A minibinder for a helical site on a DUF2383 protein

The site on this DUF2383 domain-containing protein from Flavobacteriaceae is a mostly helical surface where isoleucine and valine lie among lysine, glutamate and asparagine. A binder has to cover the oily side chains while leaving their charged and polar neighbors either a partner or access to water. All structures and outcomes here come from computational prediction, and none has been tested experimentally.

Target sequence: METFSEEAEIKLNELIEKAIDAEKGFIKASIHVDNPKLKTFFNEKVIERNGYITELRDLLLTQGLDLEDDDDGRLSGILNRVWIDTKALFSLDSDESILEQVREGEKEAIKDYDEILNNHELNPDLRAMLLKQRDAIQASSNKIDYLEHID

Starting binder, 70 residues: SDELIEKVLEKAKSMDIDEKEYEEFKEKIEKLIKEGNYDVMDLIEVIQKYVDLKSAIELVSFILEEAENN

A model of the two together, with the target as the first chain:
């Protein structure tokens, strides 16, 4: 029987929600940074995070897990939004402060992946997917530190 | 404004929108811009339905820059 504990299912759904939040964060970061190298880098991260969300949802559905209600609605394409912060975004963080926010988000994402990988038994397909995604996030985080050394 | 809408639609011509969906896309963009009550994620959510995510980010960046200039 290829099932997950109830706790693992909760953590996996939580991971998807956090990946959606990270994708939103990368979109905002990409739009607001001035440095074109950072814009390009963050655009790549948006695409990658979108792919992780899709991969996770597809695999979990084929394994019979319930996906929790998605308050973003991106995959369904239908969402009624009341959240407005466009003018606040135009009053703008610096590239350095945006990068620091991204750095912290990446650290939290890695911790979330590691918690699941280290504390739950997973079938081989899911484990391989989480390891691949986790390693890619780590590589991304290392590249950020290397490309822009903040003194 | 009508000027912003024209610039946005001109920019969108290069983005490979399915011709069957173009009029729906145009209507939704016009509605959002005329209402003037949109943020980054509102724009992404609408535009992403019609173009790939990379193009959606590019178009949203363009909209926000042009709106600031107008």
């Amino acid at each position: 029987m290829e099932t997950f504990s109830e706790e693992a299912e909760i953590k996996l759904n939580e991971l998807i929600e956090k990946a959606i939040d990270a994708e939103k964060g990368f979109i905002k970061a990409s739009i607001h940074v001035d440095n074109p190298k950072l814009k390009t880098f963050f655009n790549e991260k948006v695409i990658e995070r979108n792919g992780y969300i899709t991969e996770l949802r597809d695999l979990l559905l084929t394994q019979g897990l319930d996906l929790e209600d998605d308050d973003d609605g991106r995959l369904s394409g239908i969402l009624n939004r009341v959240w407005i912060d466009t003018k606040a975004l135009f009053s703008l963080d610096s590239d350095e402060s945006i990068l620091e926010q991204v750095r912290e988000g990446e650290k939290e994402a890695i911790k979330d992946y590691d918690e699941i990988l280290n504390n739950h038994e997973l079938n081989p397909d899911l484990r391989a997917m989480l390891l691949k995604q986790r390693d890619a996030i780590q590589a991304s985080s290392n590249k950020i530190d290397y490309l822009e050394h903040i003194d | 404004s009508d000027e912003l809408i024209e610039k946005v639609l001109e920019k969108a011509k290069s983005m490979d929108i399915d011709e069957k969906e173009y009029e729906e896309f145009k209507e939704k963009i016009e509605k959002l811009i005329k209402e003037g009550n949109y943020d980054v994620m509102d724009l992404i959510e609408v535009i992403q339905k019609y173009v790939d995510l990379k193009s959606a980010i590019e178009l949203v960046s363009f909209i926000l820059e042009e709106a600031e200039n107008n």

The starting binder meets the target with two helices. On helix 3, V40 touches the target's I31, M41 lies across its K24, I27 and K28, and I44 rests on its I27. On helix 4, L53 meets the target's V46, I47 and N50, I57 its V46, and V60 its I31. Every mutation is made in the binder, and each round is compared with the baseline, the best design up to that point.

Round 1 is K54L, and the predicted effect is strongly positive. The lysine on helix 4 only grazes the target's I47, whereas leucine settles against both I47 and N43. It probably covers that patch without bringing along a charge that needs water. The whole pose also shifts, with binder I57 reaching the target's I31 and binder L53 leaving the target's N50, so some of the gain may come from reseating the helix. K54L enters the baseline.

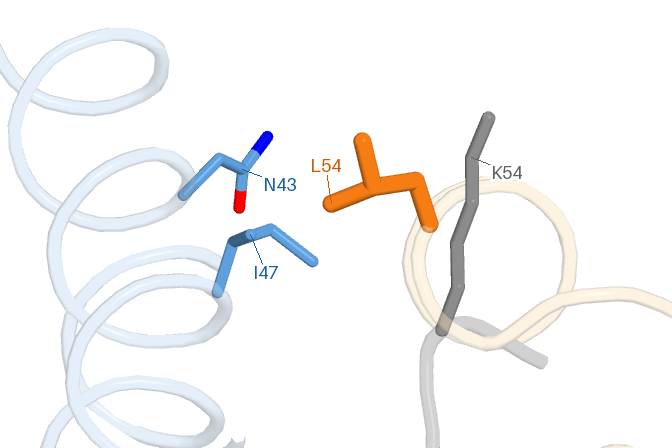
K54L beside the target's N43 and I47, with the old side chain in gray, the new one in orange and target residues in blue. Only one of the repeated predictions is pictured each time, with dashes for its possible hydrogen bonds; only those that persist from model to model count as bonds in the text.

Round 2, Q48R+L53I, has a positive predicted effect. Glutamine 48 on helix 3 has no lasting partner, while the longer, positively charged arginine forms a salt bridge with the target's E23. Isoleucine at 53 keeps the contact with the target's V46 and adds I27, and binder V40 picks up the target's F90. Either the charge pair or the added packing could account for the gain. Both mutations are carried forward.

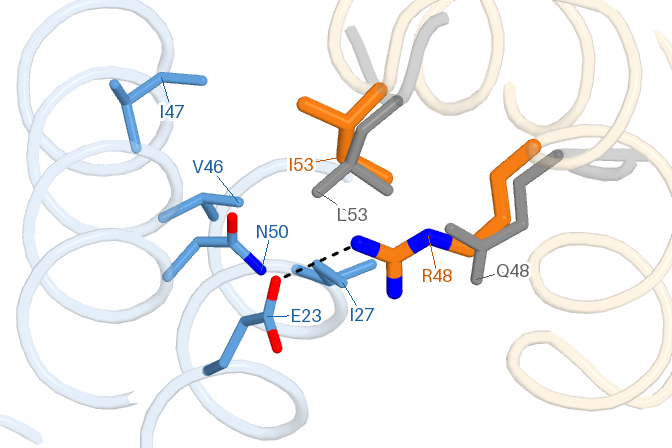
Q48R and L53I with the target's E23, I27, V46, I47 and N50.

In round 3, V40N+S61E, the prediction turns sharply negative. Position 40 trades the target's F90 for I31, and E61 forms a salt bridge with the target's K39 where serine only brushed I31. Meanwhile binder V60 loses its hold on the target's I31. An exposed salt bridge may be poor compensation for that hydrophobic contact, though the two mutations cannot be judged separately. Neither is kept.

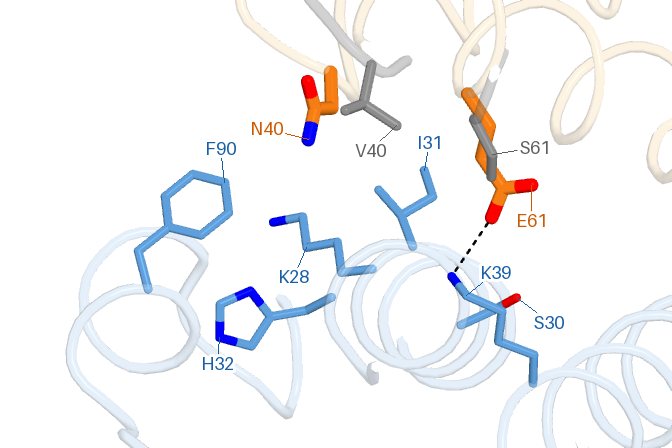
V40N and S61E among the target's K28, S30, I31, H32, K39 and F90.

Round 4 tries L54F, with a large negative predicted effect. Leucine fits against the target's N43 and I47, but with phenylalanine the binder can no longer be placed reliably. Hydrophobicity alone is evidently insufficient here, and a broad, rigid ring may not fit the space.

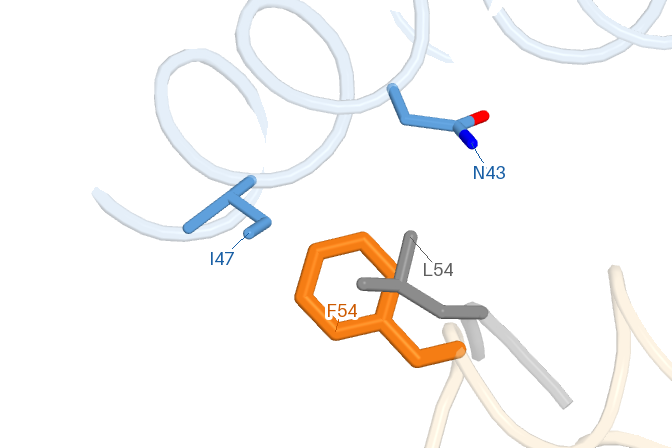
L54F with the target's N43 and I47.

Round 5 is V60A. The predicted effect is negative. Valine on helix 4 reaches the target's I31, and alanine's lone methyl group falls short. Binder S61 now touches I31 and binder V40 meets the target's K28, but these contacts apparently do not replace what valine supplies. V60 stays.

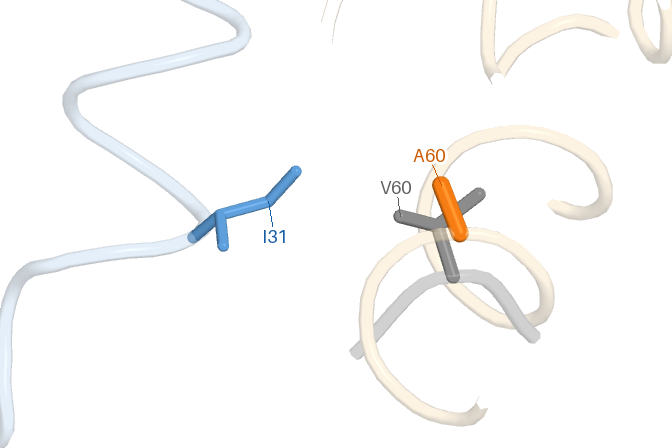
V60A next to the target's I31.

For round 6, L54I+I57Y, the predicted effect is strongly negative. In the baseline, L54 covers the target's N43 and I47, and I57 sits against its I27 and V46. The variant has no dependable binding geometry, so its contacts cannot be read. Tyrosine may crowd the middle of the interface, or isoleucine's branch near the backbone may suit position 54 poorly. Both are dropped.

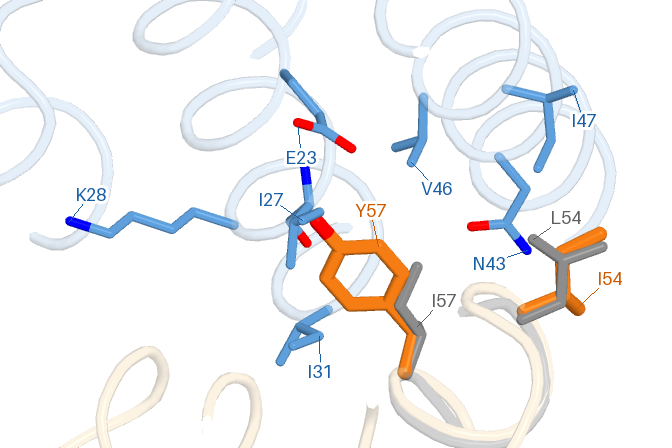
L54I and I57Y, with the variant overlaid on the earlier design's pose, near the target's E23, I27, K28, I31, N43, V46 and I47.

Round 7 brings V40S+I44V, and the predicted effect is positive. Serine 40 gives up valine's contact with the target's F90, lies against I31 and makes a hydrogen bond to H32. Valine at 44 keeps isoleucine's contact with the target's I27 using one carbon fewer. The hydrogen bond is a plausible source of the gain, but the smaller side chains may also let helix 3 sit more comfortably. The pair joins the baseline.

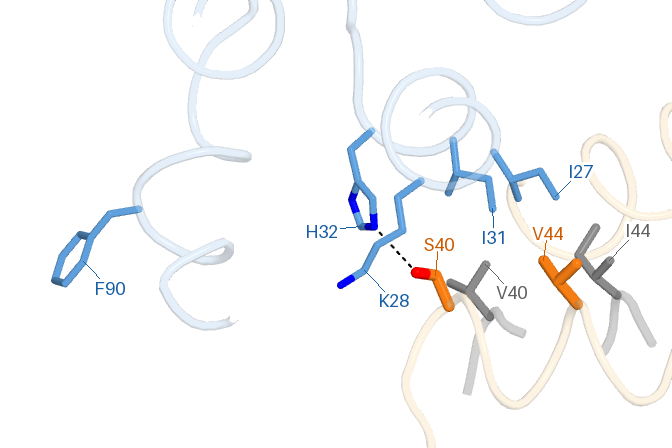
V40S and I44V with the target's I27, K28, I31, H32 and F90.

Round 8, M41L+I53L, comes out neutral in the prediction. Like methionine, leucine 41 lies across the target's K24, I27 and K28, and it also reaches T86. Leucine 53 keeps the target's V46 but loses I27, while binder I57 gains contact with V46. Either both positions tolerate these similar side chains or small gains and losses cancel. The baseline is unchanged.

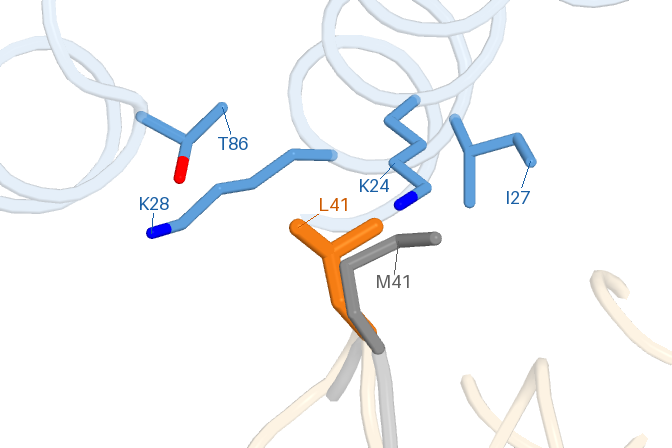
M41L beside the target's K24, I27, K28 and T86.

Round 9 tests R48K+L54M and gives a negative predicted effect. Lysine keeps the positive charge at 48 but does not hold the salt bridge to the target's E23, perhaps because it lacks arginine's reach and broad hydrogen-bonding head. Methionine 54 retains the target's N43 and I47 and adds V46. The lost bridge is the more visible cost, although methionine's flexibility could contribute. Neither mutation is adopted.

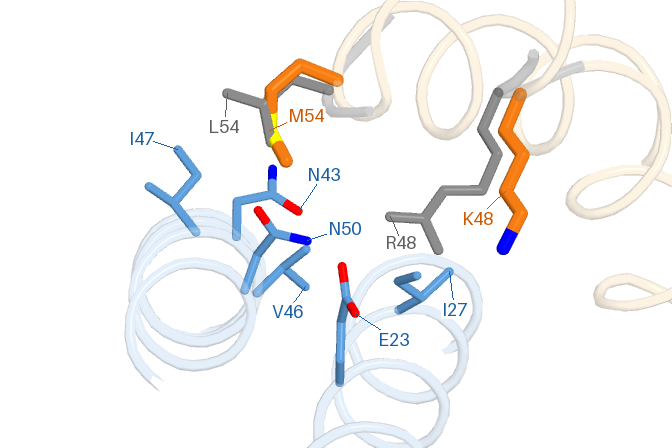
R48K and L54M with the target's E23, I27, N43, V46, I47 and N50.

With V60D in round 10, the predicted effect is heavily negative. Valine's contact with the target's I31 gives way to a complex whose arrangement is uncertain. Aspartate would have to shed water to lie against an isoleucine that offers its charge nothing in return. Together with V60A, this suggests that position 60 needs a nonpolar side chain long enough to reach I31.

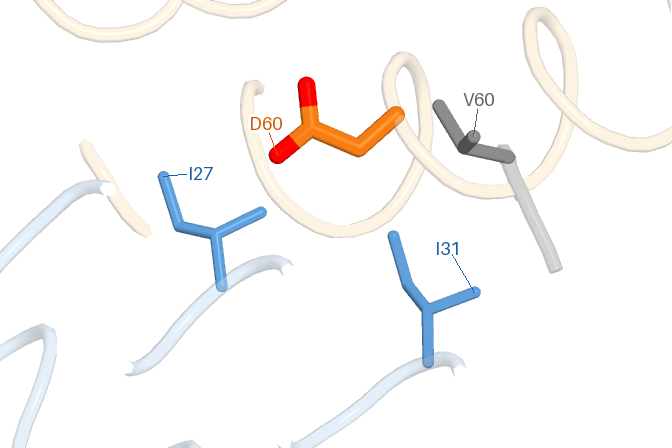
V60D near the target's I27 and I31.

Round 11 is R48H+V60L, and its predicted effect is large and negative. The mutations replace the partners of the target's E23 and I31 at once, and no trustworthy pose emerges. Histidine is shorter than arginine and mostly uncharged at neutral pH, so it is an unlikely substitute in the salt bridge. Leucine may be too long for position 60, but this pairing cannot establish that.

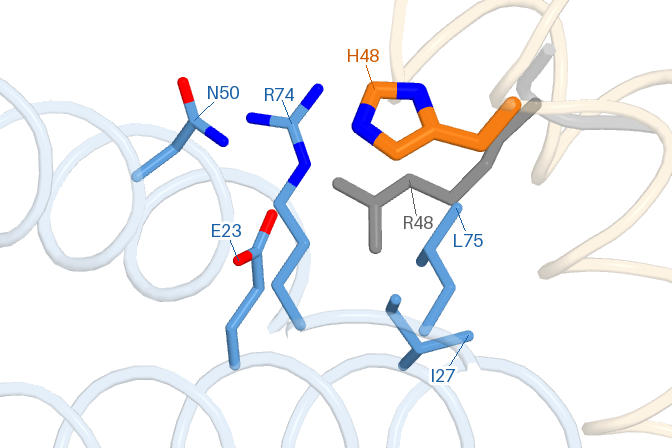
R48H with the target's E23, I27, N50, R74 and L75.

M41Q+V60W follows in round 12, with a strongly negative predicted effect. The baseline has M41 across the target's K24, I27 and K28 and V60 on its I31, while the variant's placement is unresolved. Glutamine would put a polar amide on a largely hydrocarbon surface, and tryptophan is far bulkier than valine. Either could upset the fit, and both are discarded.

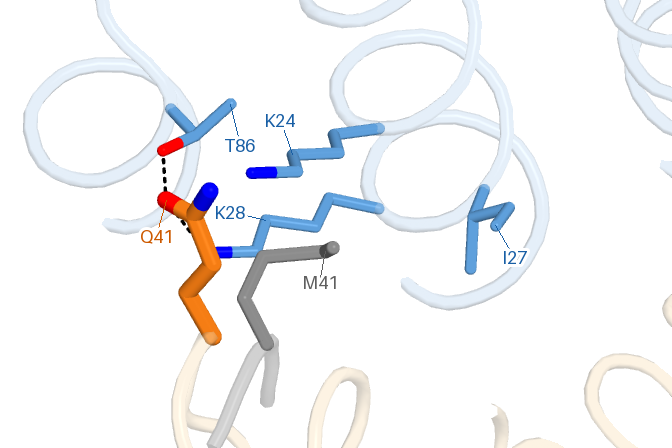
M41Q beside the target's K24, I27, K28 and T86.

In round 13, I53L+L54E, the predicted effect is again strongly negative. Glutamate 54 loses leucine's contacts with the target's N43 and I47, and the hydrogen bond from binder S40 to the target's H32 disappears. As in round 8, leucine 53 keeps only the target's V46, which binder I57 also picks up. Since I53L was part of that neutral result, the likelier cause is the charge placed beside the target's I47.

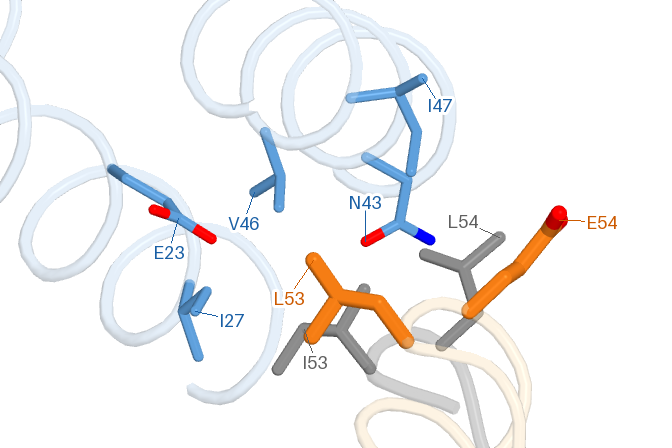
I53L and L54E with the target's E23, I27, N43, V46 and I47.

Round 14 combines Y22W+M41I+I53V, and the predicted effect is positive. Position 22, on helix 2, stays clear of the target as either residue. Isoleucine 41 preserves the contacts with the target's K24, I27 and K28, valine 53 preserves those with I27 and V46, and binder I57 gains V46. The contacts change too little to explain the result. Compact branched side chains may fit more snugly, or tryptophan may help the binder's own fold. All three pass into the baseline.

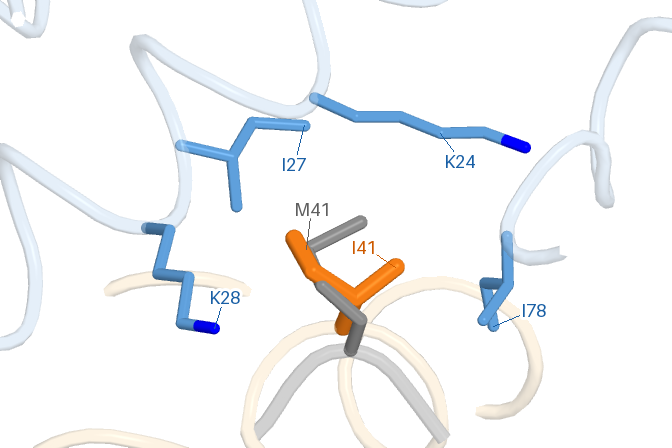
M41I with the target's K24, I27, K28 and I78.

Round 15, R48K+L54R, produces a large negative predicted effect. Neither the salt bridge to the target's E23 nor the packing against its N43 and I47 can be confirmed, because the binder has no well-defined position. R48K also appeared in round 9, where methionine at 54 accompanied a milder loss. That comparison points toward the charged arginine at 54, although the baseline has changed in between.

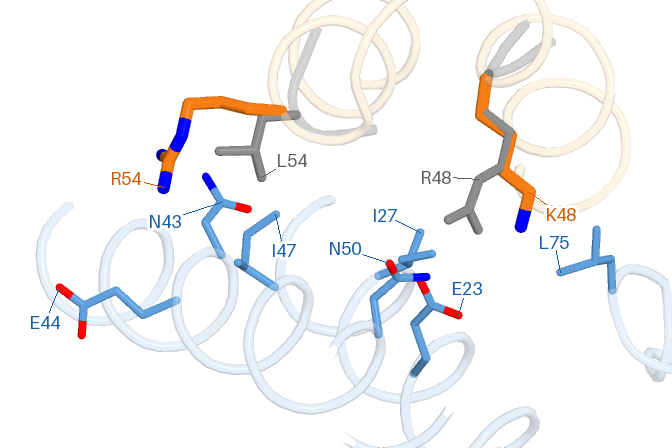
R48K and L54R, with the variant overlaid on the earlier design's pose, near the target's E23, I27, N43, E44, I47, N50 and L75.

Round 16 is R48Q+L54K, and the prediction is strongly negative. Both positions return to their starting residues, removing the arginine that pairs with the target's E23 and the leucine that covers its N43 and I47. The docking becomes uncertain, which suggests that the other accumulated mutations cannot hold the interface on their own.

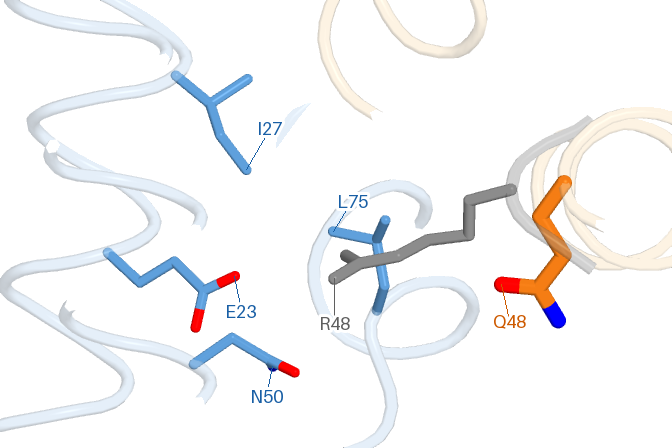
R48Q with the target's E23, I27, N50 and L75.

For D39V in round 17, the predicted effect is large and negative. Binder D39 sits in the loop just before helix 3 and has no persistent contact with the target, and valine only skims the target's D85. These contacts do not explain the loss. Aspartate often caps the start of a helix, so it may be supporting the binder's own structure. D39 stays.

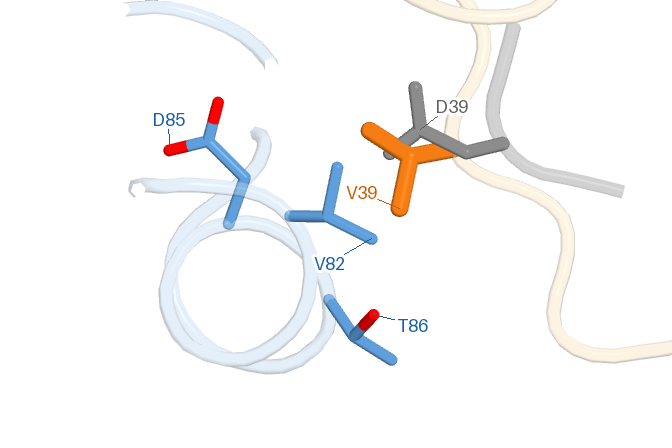
D39V near the target's V82, D85 and T86.

Round 18 pairs D39E+R48L, for a sharply negative predicted effect. Glutamate 39, like aspartate, does not engage the target. Leucine 48 cannot form the salt bridge to the target's E23 and finds no other partner. Losing the bridge may be enough, but glutamate is also a poorer helix cap than aspartate, so both mutations could contribute. Neither is retained.

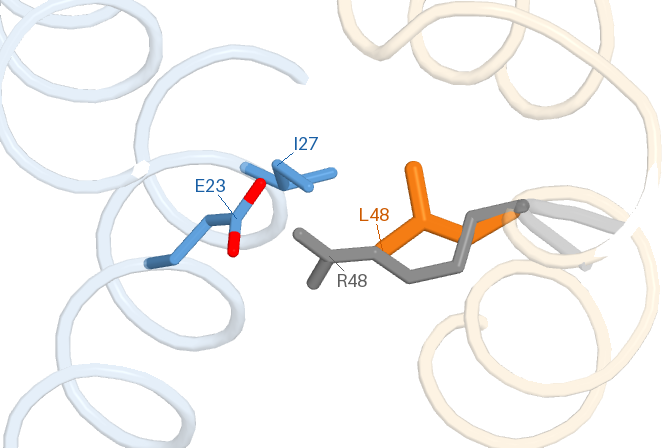
R48L with the target's E23 and I27, the old binder overlaid on the new pose.

Round 19 is L54F+I57L, and the predicted effect is strongly negative. Phenylalanine 54 keeps the target's I47 but loses N43. Leucine 57 spreads beyond the target's I27 and V46 to I31 and N43, yet binder V53 leaves the target's V46 and binder S40 loses its hydrogen bond to the target's H32. Wider contact at one position seems to come with a poorer fit elsewhere. L54F alone was already costly in round 4, so I57L need not be to blame.

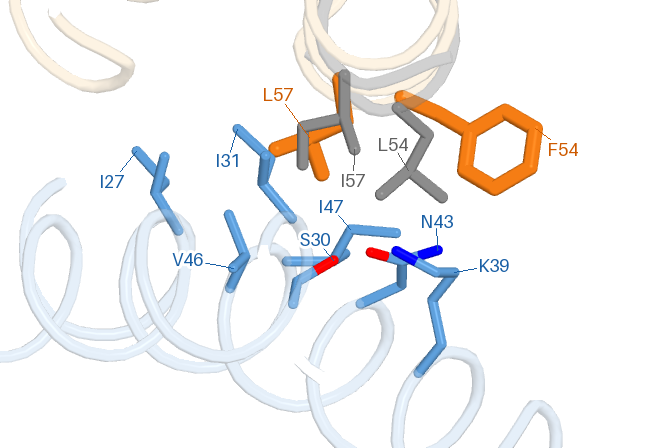
L54F and I57L with the target's I27, S30, I31, K39, N43, V46 and I47.

The best design overall is the baseline set in round 14, which differs from the start by Y22W+V40S+M41I+I44V+Q48R+L53V+K54L. The net predicted effect is strongly positive, and the interface is modelled with confidence.

Final binder sequence: SDELIEKVLEKAKSMDIDEKEWEEFKEKIEKLIKEGNYDSIDLVEVIRKYVDVLSAIELVSFILEEAENN

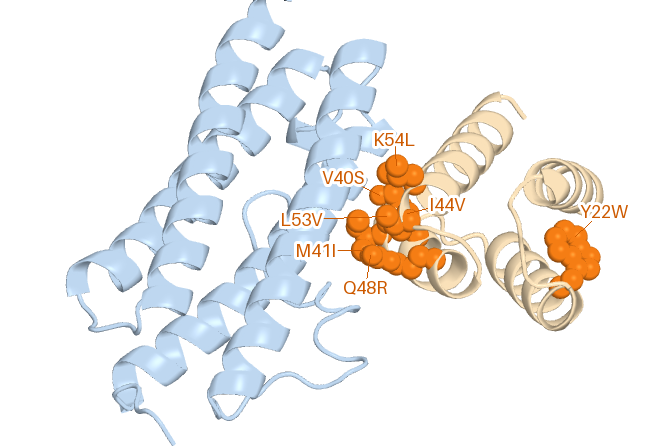
The whole final complex, with the target in pale blue, the binder in pale orange and the side chains that differ from the start as orange spheres.

Against this target, the predictions favor medium and small aliphatic side chains over the target's I27, I31, V46 and I47. The clearest preference is for leucine at binder position 54, against the target's N43 and I47, followed by valine at 60, against its I31. Binder V53 and I57 share the target's I27 and V46, while binder V44 and I41 cover I27 from helix 3, with I41 also lying along the target's K24 and K28. Positions 41 and 53 appear to accept several nonpolar residues.

Around that core, the predictions favor arginine at 48 for a salt bridge with the target's E23 and serine at 40 for a hydrogen bond with its H32, though each arrived with a second mutation. They also favor keeping aspartate at 39, despite its lack of target contact. They disfavor charge at 54 or 60, phenylalanine at 54 and shrinking 60 to alanine, and, on the weaker evidence of paired mutations, large aromatic rings at 57 or 60.